Engineer: The target is an ARC6/PARC6 family protein from Romeriopsis navalis, possibly a single domain of it: MNKATAQNVLQFWFAAKKAAFGPSHNTTKLAEILTEPRLSDWRSESIGAKQEALIIAYEHEMEVRAVEVDPDNPDQATITAFVREQRTYTKEDSPIDDRTDELVLNYSVVREAGQWKIKNW

The starting binder is a nanobody, numbered sequentially along its chain: DVQLQESGGGLVQAGGSLRLSCAASGSLYSMRYKGWWRQAPGKEREFVARINRFGMSELADSVKGRFTISIDSAENTLALQMNRLKPEDTAVYYCFAESGTEYWGQGTQVTVSS

Here is the predicted structure of the unmutated complex.
Amino acid sequence: MNKATAQNVLQFWFAAKKAAFGPSHNTTKLAEILTEPRLSDWRSESIGAKQEALIIAYEHEMEVRAVEVDPDNPDQATITAFVREQRTYTKEDSPIDDRTDELVLNYSVVREAGQWKIKNW
Amino acid sequence: DVQLQESGGGLVQAGGSLRLSCAASGSLYSMRYKGWWRQAPGKEREFVARINRFGMSELADSVKGRFTISIDSAENTLALQMNRLKPEDTAVYYCFAESGTEYWGQGTQVTVSS
């Protein structure tokens, strides 16, 4: 795993998150990019949001700062990235709030069947 | 383990304001729930405010319109802005966070004089 691969993994995760909380609440991409324990958590969050007619519009800016591959297991790595996450909340078609978070995150990633997935952060 | 430390409590006259802060040793962004509970003398601990699993604020009916909860992810702090304080808001205020395991602060005293 290099910085370019790590950037693609995180971009795919942000796209999957947008689909899961957008108007369709489409969770099918989550399993392509997440593994347990986060996969079950985020599927449950999307189901709850849909039941409450809640839409979260995400916008992301991201910079991968480091990638550390486990020296004993090439199928495990940590991605350190700066993430700016903007969230706009709409409930029952009315805007109700917005928030912005800026932070440095450490993503634990695993390679399964030739595909990198995010396990935790 | 996440450790939580409250600050900003004190004595204030009715109608006044206070801002409570909670510093955390682990990422609050990653927690499913984070918020504030309070306990008045001789009473059970009660819910005040939280940021829920969707990142939205939820407040107890008794404090809606007067209290605001916020999080600063960069500073990793949780805040409770308390406006138009009443004597019945007198309590020890506890910072709370949860992600499978519950984490509690030691509490900060808020006293509202009439």

How does it sit?

Analyst: All structures and binding effects here are computational predictions, with no experimental measurements behind them. In the binder's CDR1, Tyr29 hydrogen-bonds to target Glu85 and rests on Leu103 and Leu105, while Arg32 forms salt bridges with helical Asp41 and Glu45. In CDR2, Arg53 also pairs with Glu45, Phe54 and Met56 cover a hydrophobic patch around target Leu54, and the backbone bonds to Tyr89 and Arg99. Framework Ser73 hydrogen-bonds to target Asp101.

Engineer: Each candidate is compared with the template, the best design so far. What does Ser30Asp do in CDR1?

Analyst: Ser30 only grazes target Arg38 and Trp121. The candidate is a poorer predicted binder, with no reliable pose. A carboxylate might seem suited to Arg38, but such light contacts don't explain the result.

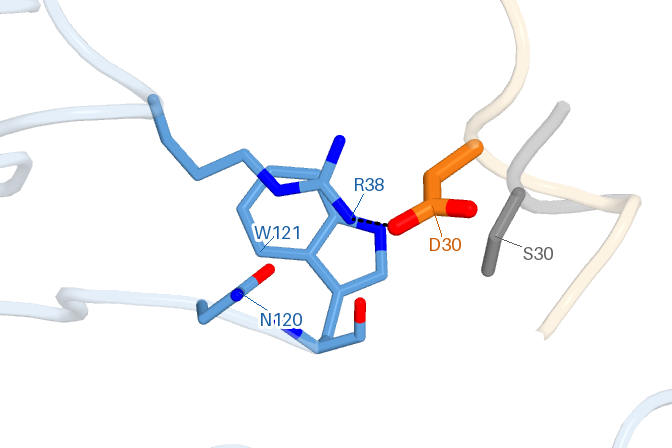
Ser30Asp near target Arg38, Asn120 and Trp121, with the old side chain gray, the new one orange and target residues blue. The close-ups each come from a single predicted structure, whose polar contacts are dashed; the text counts only contacts that most of the models share.

Engineer: What about Arg53Ser, removing the packing and salt bridge with target Glu45?

Analyst: It outperforms in silico by a wide margin and becomes the template. Ser53 hydrogen-bonds to Glu45 instead. Binder Arg32 already pairs with that glutamate, so a second long, positive side chain may have crowded the site.

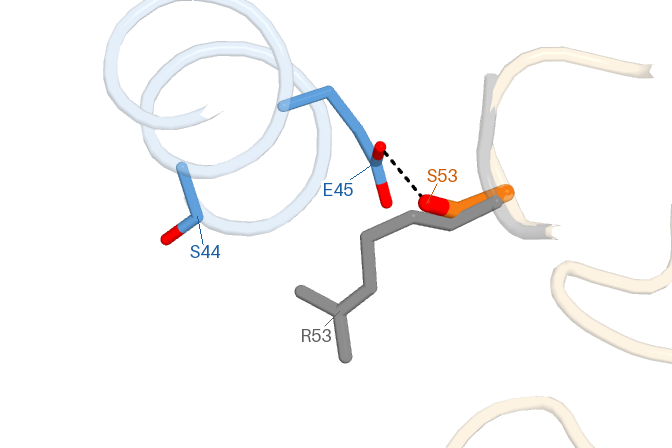
Arg53Ser beside target Ser44 and Glu45.

Engineer: And Arg32Tyr, where the arginine bridges to target Asp41 and Glu45?

Analyst: That is expected to hurt. The binder adopts a different pose, with Tyr32 against target Tyr89, Asp97 and Arg99 and hydrogen-bonded to Asp97. The positive charge probably helps hold CDR1 at the acidic helix.

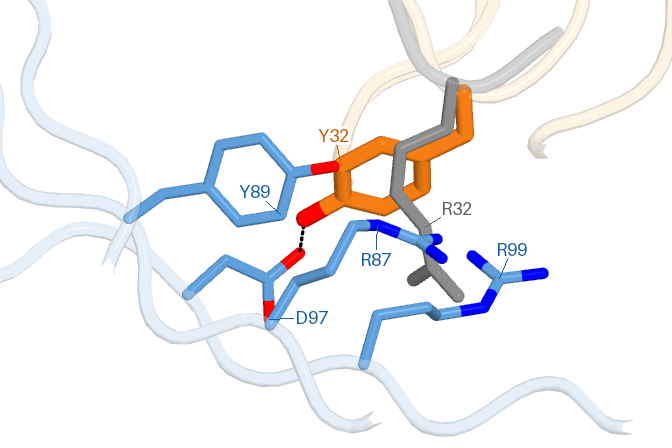
Arg32Tyr with the old binder laid onto the new pose, near target Arg87, Tyr89, Asp97 and Arg99.

Engineer: Tyr29 now bonds to target Glu85 and lies against it, Asp101, Leu103, Leu105 and Trp121. How does Tyr29Phe fare?

Analyst: It is a much poorer predicted binder, and its placement becomes uncertain. Only the hydroxyl is missing, which suggests that the bond to Glu85 is central.

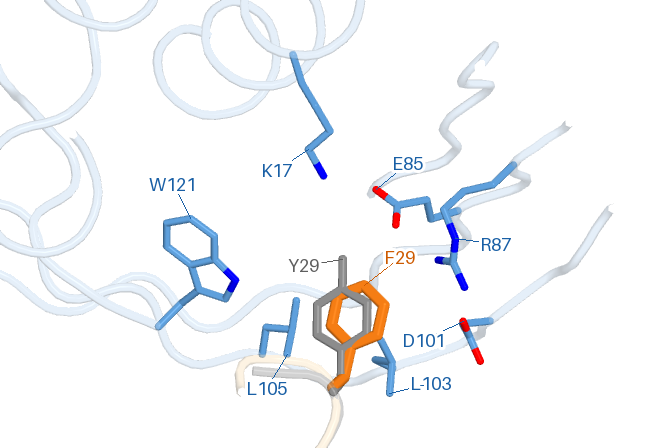
Tyr29Phe among target Glu85, Asp101, Leu103, Leu105 and Trp121.

Engineer: What happens with Ser30Tyr?

Analyst: In this template, Ser30 nestles against target Trp121, hydrogen-bonds to that residue's backbone, and bonds to Arg38 through its own backbone. The candidate underperforms badly in silico, with no dependable pose. A ring is probably too bulky here.

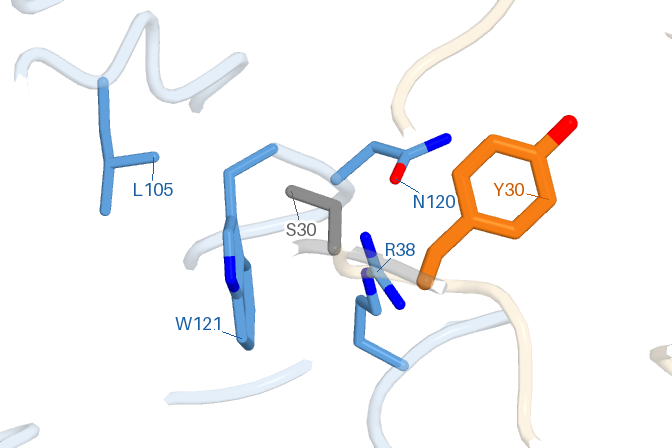
Ser30Tyr near target Arg38, Leu105, Asn120 and Trp121.

Engineer: And Ser30Asp on this template, with the serine holding both Arg38 and Trp121?

Analyst: It is expected to hurt greatly, and no convincing pose emerges. Aspartate normally cannot donate a hydrogen bond as serine does, and its charge may be awkward beside the tryptophan.

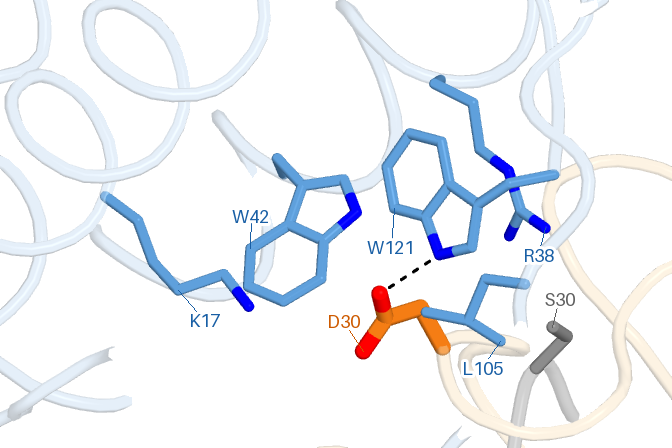
Ser30Asp near target Lys17, Arg38, Trp42 and Trp121.

Engineer: Tyr29Lys puts a positive charge where the tyrosine meets target Glu85 and the leucines. What follows?

Analyst: A far poorer predicted binder, without a settled pose. Lysine could in principle pair with Glu85, but a flexible chain likely cannot reproduce the ring's packing.

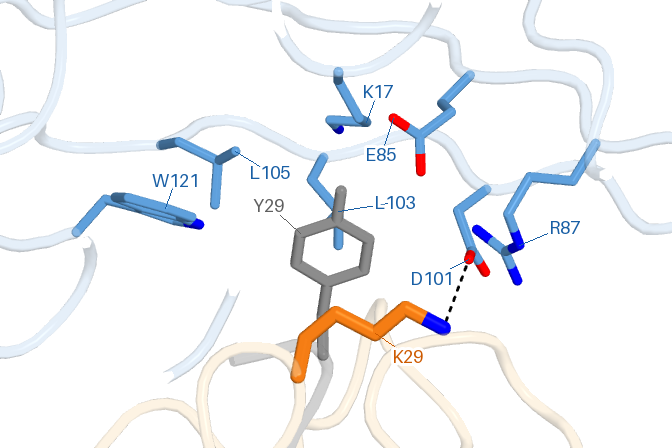
Tyr29Lys among target Glu85, Asp101, Leu103, Leu105 and Trp121.

Engineer: In CDR2, Met56 touches target Leu54, Tyr89 and Ile96. What does Met56Leu do?

Analyst: It is expected to help, and is carried into the template. Leu56 keeps Leu54 and Tyr89 but loses Ile96, so the contacts alone don't explain the gain. A less flexible hydrophobic side chain may settle more readily.

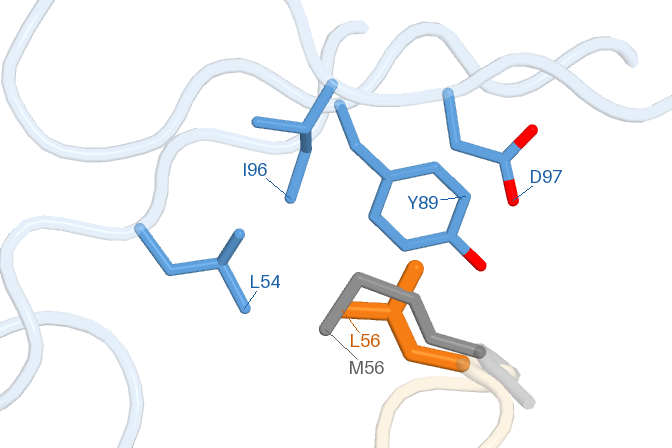
Met56Leu beside target Leu54, Tyr89, Ile96 and Asp97.

Engineer: Then Leu56Ile, swapping the leucine on Leu54 and Tyr89 for its isomer?

Analyst: In silico, it underperforms heavily. Ile56 retains Tyr89 but no longer reaches target Leu54, which both methionine and leucine touch. Branching next to the backbone probably gives it an unsuitable shape.

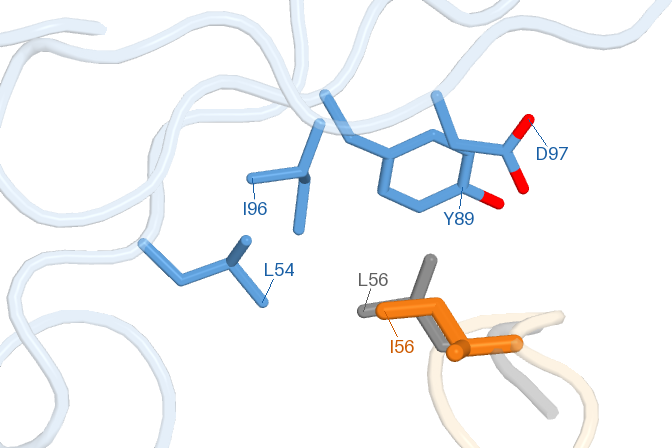
Leu56Ile beside target Leu54, Tyr89, Ile96 and Asp97.

Engineer: Arg32's salt bridge is now with target Glu45 alone. How does Arg32Tyr compare here?

Analyst: The replacement is expected to hurt severely, and the binder cannot be placed reliably. Again, a neutral ring seems no substitute for a positive charge facing this helix.

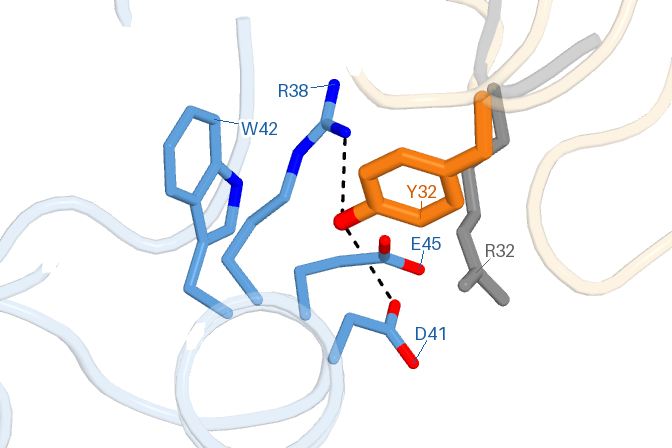
Arg32Tyr near target Arg38, Asp41, Trp42 and Glu45.

Engineer: What of Ser30Arg, at the serine bonded to target Arg38 and Trp121?

Analyst: It makes a much poorer predicted binder. Arg30 keeps the Trp121 contacts and adds a hydrogen bond to Asn120, but loses the backbone bond to Arg38 and brings its own positive charge close to that residue. Repulsion plausibly outweighs the new bond.

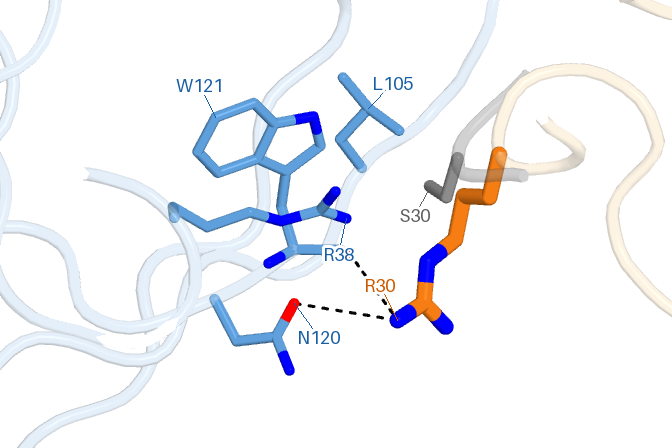
Ser30Arg near target Arg38, Leu105, Asn120 and Trp121.

Engineer: With Leu56 in place, Tyr29 still bonds to Glu85 and covers the same patch. What does Tyr29Phe give?

Analyst: It underperforms sharply in silico, once more lacking a trustworthy pose. Seeing this on both templates strengthens the case for the hydroxyl.

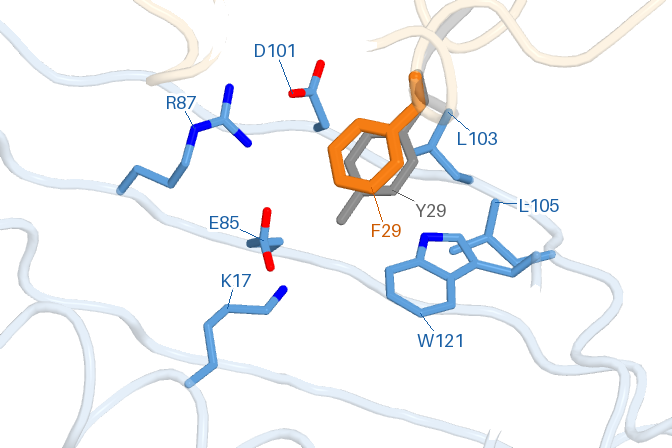
Tyr29Phe among target Glu85, Asp101, Leu103, Leu105 and Trp121.

Engineer: And Ser30Lys, at that same contact with Arg38 and Trp121?

Analyst: Lysine is expected to hurt considerably. It keeps the serine's Trp121 contacts, but sits near the like-charged Arg38 without the backbone bond. Binder Tyr29 also comes off Trp121, so the longer side chain may disturb its neighbor.

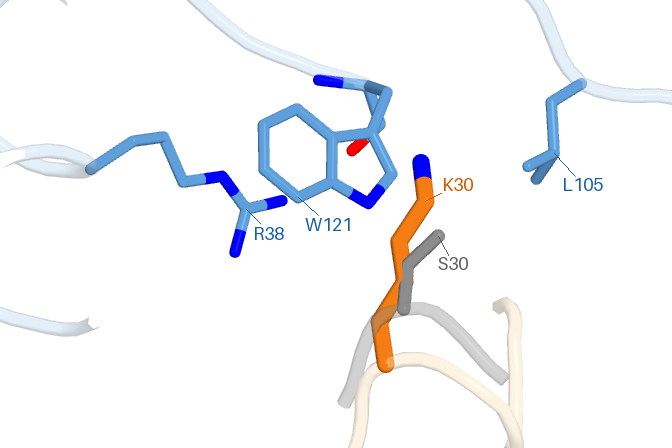
Ser30Lys near target Arg38, Leu105 and Trp121.

Engineer: Ser53 touches and hydrogen-bonds to target Glu45. What does Ser53Phe do?

Analyst: This is a better predicted binder and the new template. Phe53 lies across target Asp41, Trp42 and Glu45. The serine's hydrogen bond goes, as does binder Arg32's salt bridge with Glu45, but broader packing on the helix apparently more than compensates.

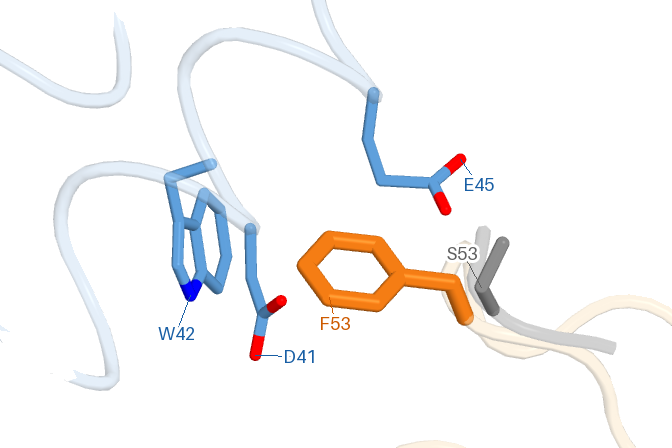
Ser53Phe against target Asp41, Trp42 and Glu45.

Engineer: How about Tyr29Asp, replacing the ring that spans target Glu85 through to Trp121?

Analyst: The candidate is a far poorer predicted binder, with no credible pose. Aspartate gives up the ring and would put negative charge near target Glu85 and Asp101, both likely costs.

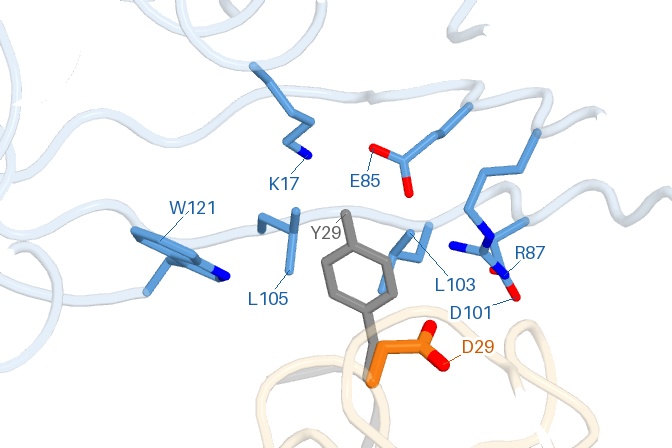
Tyr29Asp laid onto the earlier design's pose, near target Glu85, Asp101, Leu103, Leu105 and Trp121.

Engineer: Tyr33 in CDR1 only brushes target Glu45. What comes of Tyr33Asp?

Analyst: It performs about equally in silico, so the template stays. Asp33 has no lasting target contact. Elsewhere, binder Phe54 gains a backbone bond to target Arg87 and binder Ser73 touches Leu103, with no net predicted benefit. Position 33 seems peripheral.

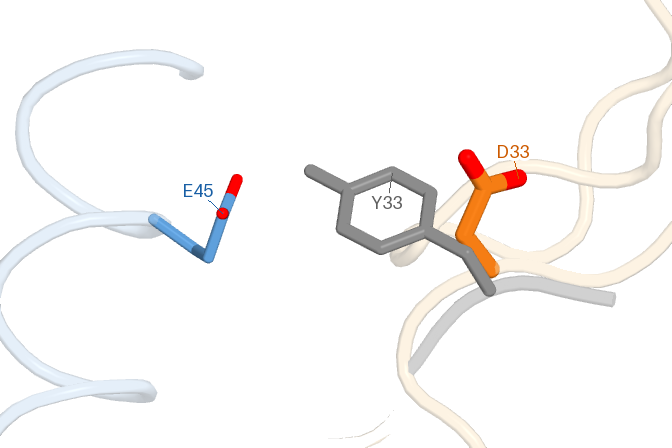
Tyr33Asp near target Glu45.

Engineer: And Phe53Lys, where the ring rests on Asp41, Trp42 and Glu45?

Analyst: That candidate underperforms in silico. Lys53 touches only Glu45, although binder Arg32 regains its salt bridge there. Together with the original arginine, this suggests that position 53 gains more from packing than from positive charge, despite its acidic neighbors.

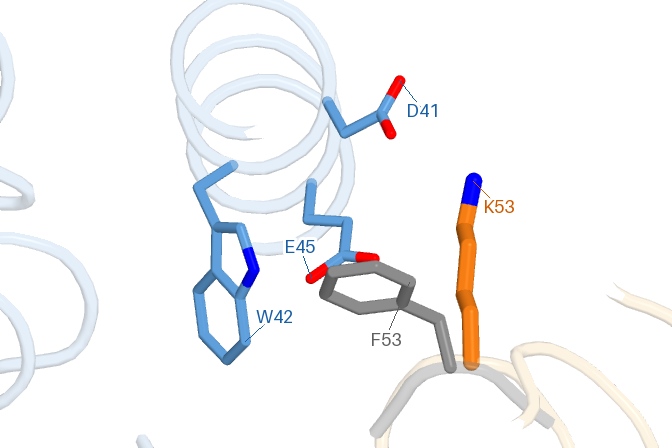
Phe53Lys beside target Asp41, Trp42 and Glu45.

Engineer: In CDR3, Ser99 makes only slight contact with target Arg38. What does Ser99Gly change?

Analyst: It is expected neither to help nor to hurt appreciably, and is not kept. Gly99 makes no consistent contact, so the serine probably contributes little.

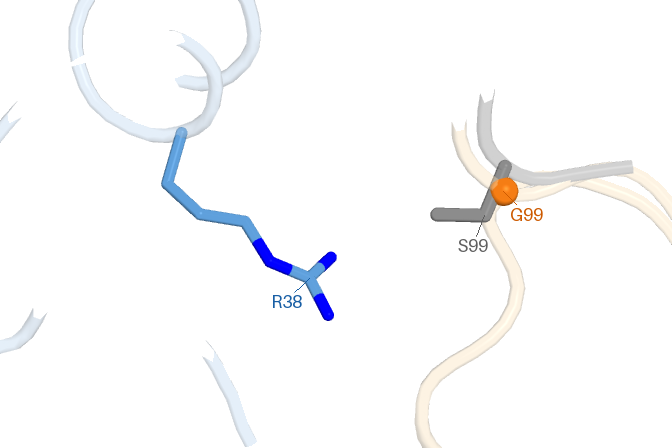
Ser99Gly near target Arg38.

Engineer: What about Ser30Pro, with the serine still bonded to Arg38 and Trp121?

Analyst: Proline is expected to hurt a great deal. It keeps the Arg38 backbone bond and the packing on Trp121, but loses the bond to Trp121's backbone. Binder Arg32 recovers its Glu45 salt bridge, yet Tyr29 stops packing against Glu85, and Phe53 against Asp41. The missing hydrogen-bond donor and a stiffer loop may both contribute.

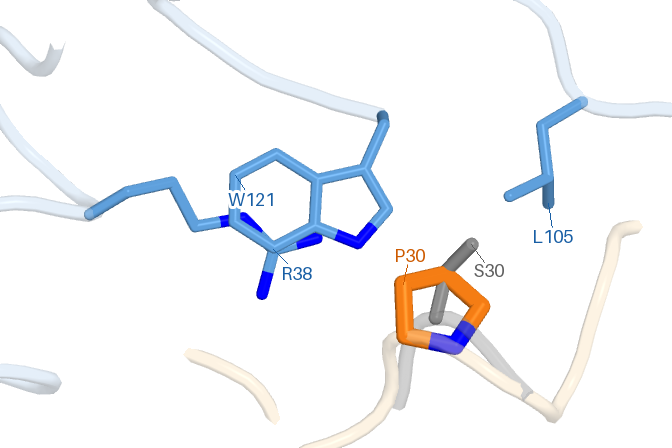
Ser30Pro near target Arg38, Leu105 and Trp121.

Engineer: Which design comes out best overall?

Analyst: The one carrying Arg53Phe, reached through serine, and Met56Leu. It is a far better predicted binder than the start, with a confidently modelled interface. Its sequence is: DVQLQESGGGLVQAGGSLRLSCAASGSLYSMRYKGWWRQAPGKEREFVARINFFGLSELADSVKGRFTISIDSAENTLALQMNRLKPEDTAVYYCFAESGTEYWGQGTQVTVSS

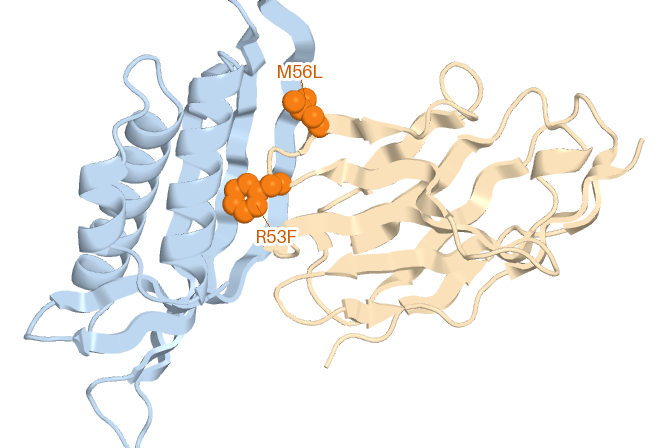
The final complex, with the target pale blue, the binder pale orange and the side chains that differ from the start as orange spheres.

Engineer: So what does this target want from a binder?

Analyst: The predictions favor an interface carried by CDR1 and CDR2. Position 29 wants tyrosine, with its hydroxyl on target Glu85 and its ring on Leu103, Leu105 and Trp121. Position 30 wants a small, neutral serine, bonding to both Arg38 and Trp121. Position 32 favors arginine facing the acidic helix, finally paired with Asp41.

In CDR2, they favor phenylalanine at 53 across target Asp41, Trp42 and Glu45, and leucine at 56, which in the final design lies on Tyr89 and Asp97. Binder Phe54 covers target Phe21, Ala49, Leu54 and Ile56, while Gly55 and Ser57 bond to Arg99 and Ser73 to Asp101, though no replacement tests those binder positions. Positions 33 and 99 tolerate the replacements tried.

The predictions argue against losing the ring or hydroxyl at 29, putting bulk, charge or proline at 30, and using tyrosine at 32, a long positive side chain at 53 or isoleucine at 56.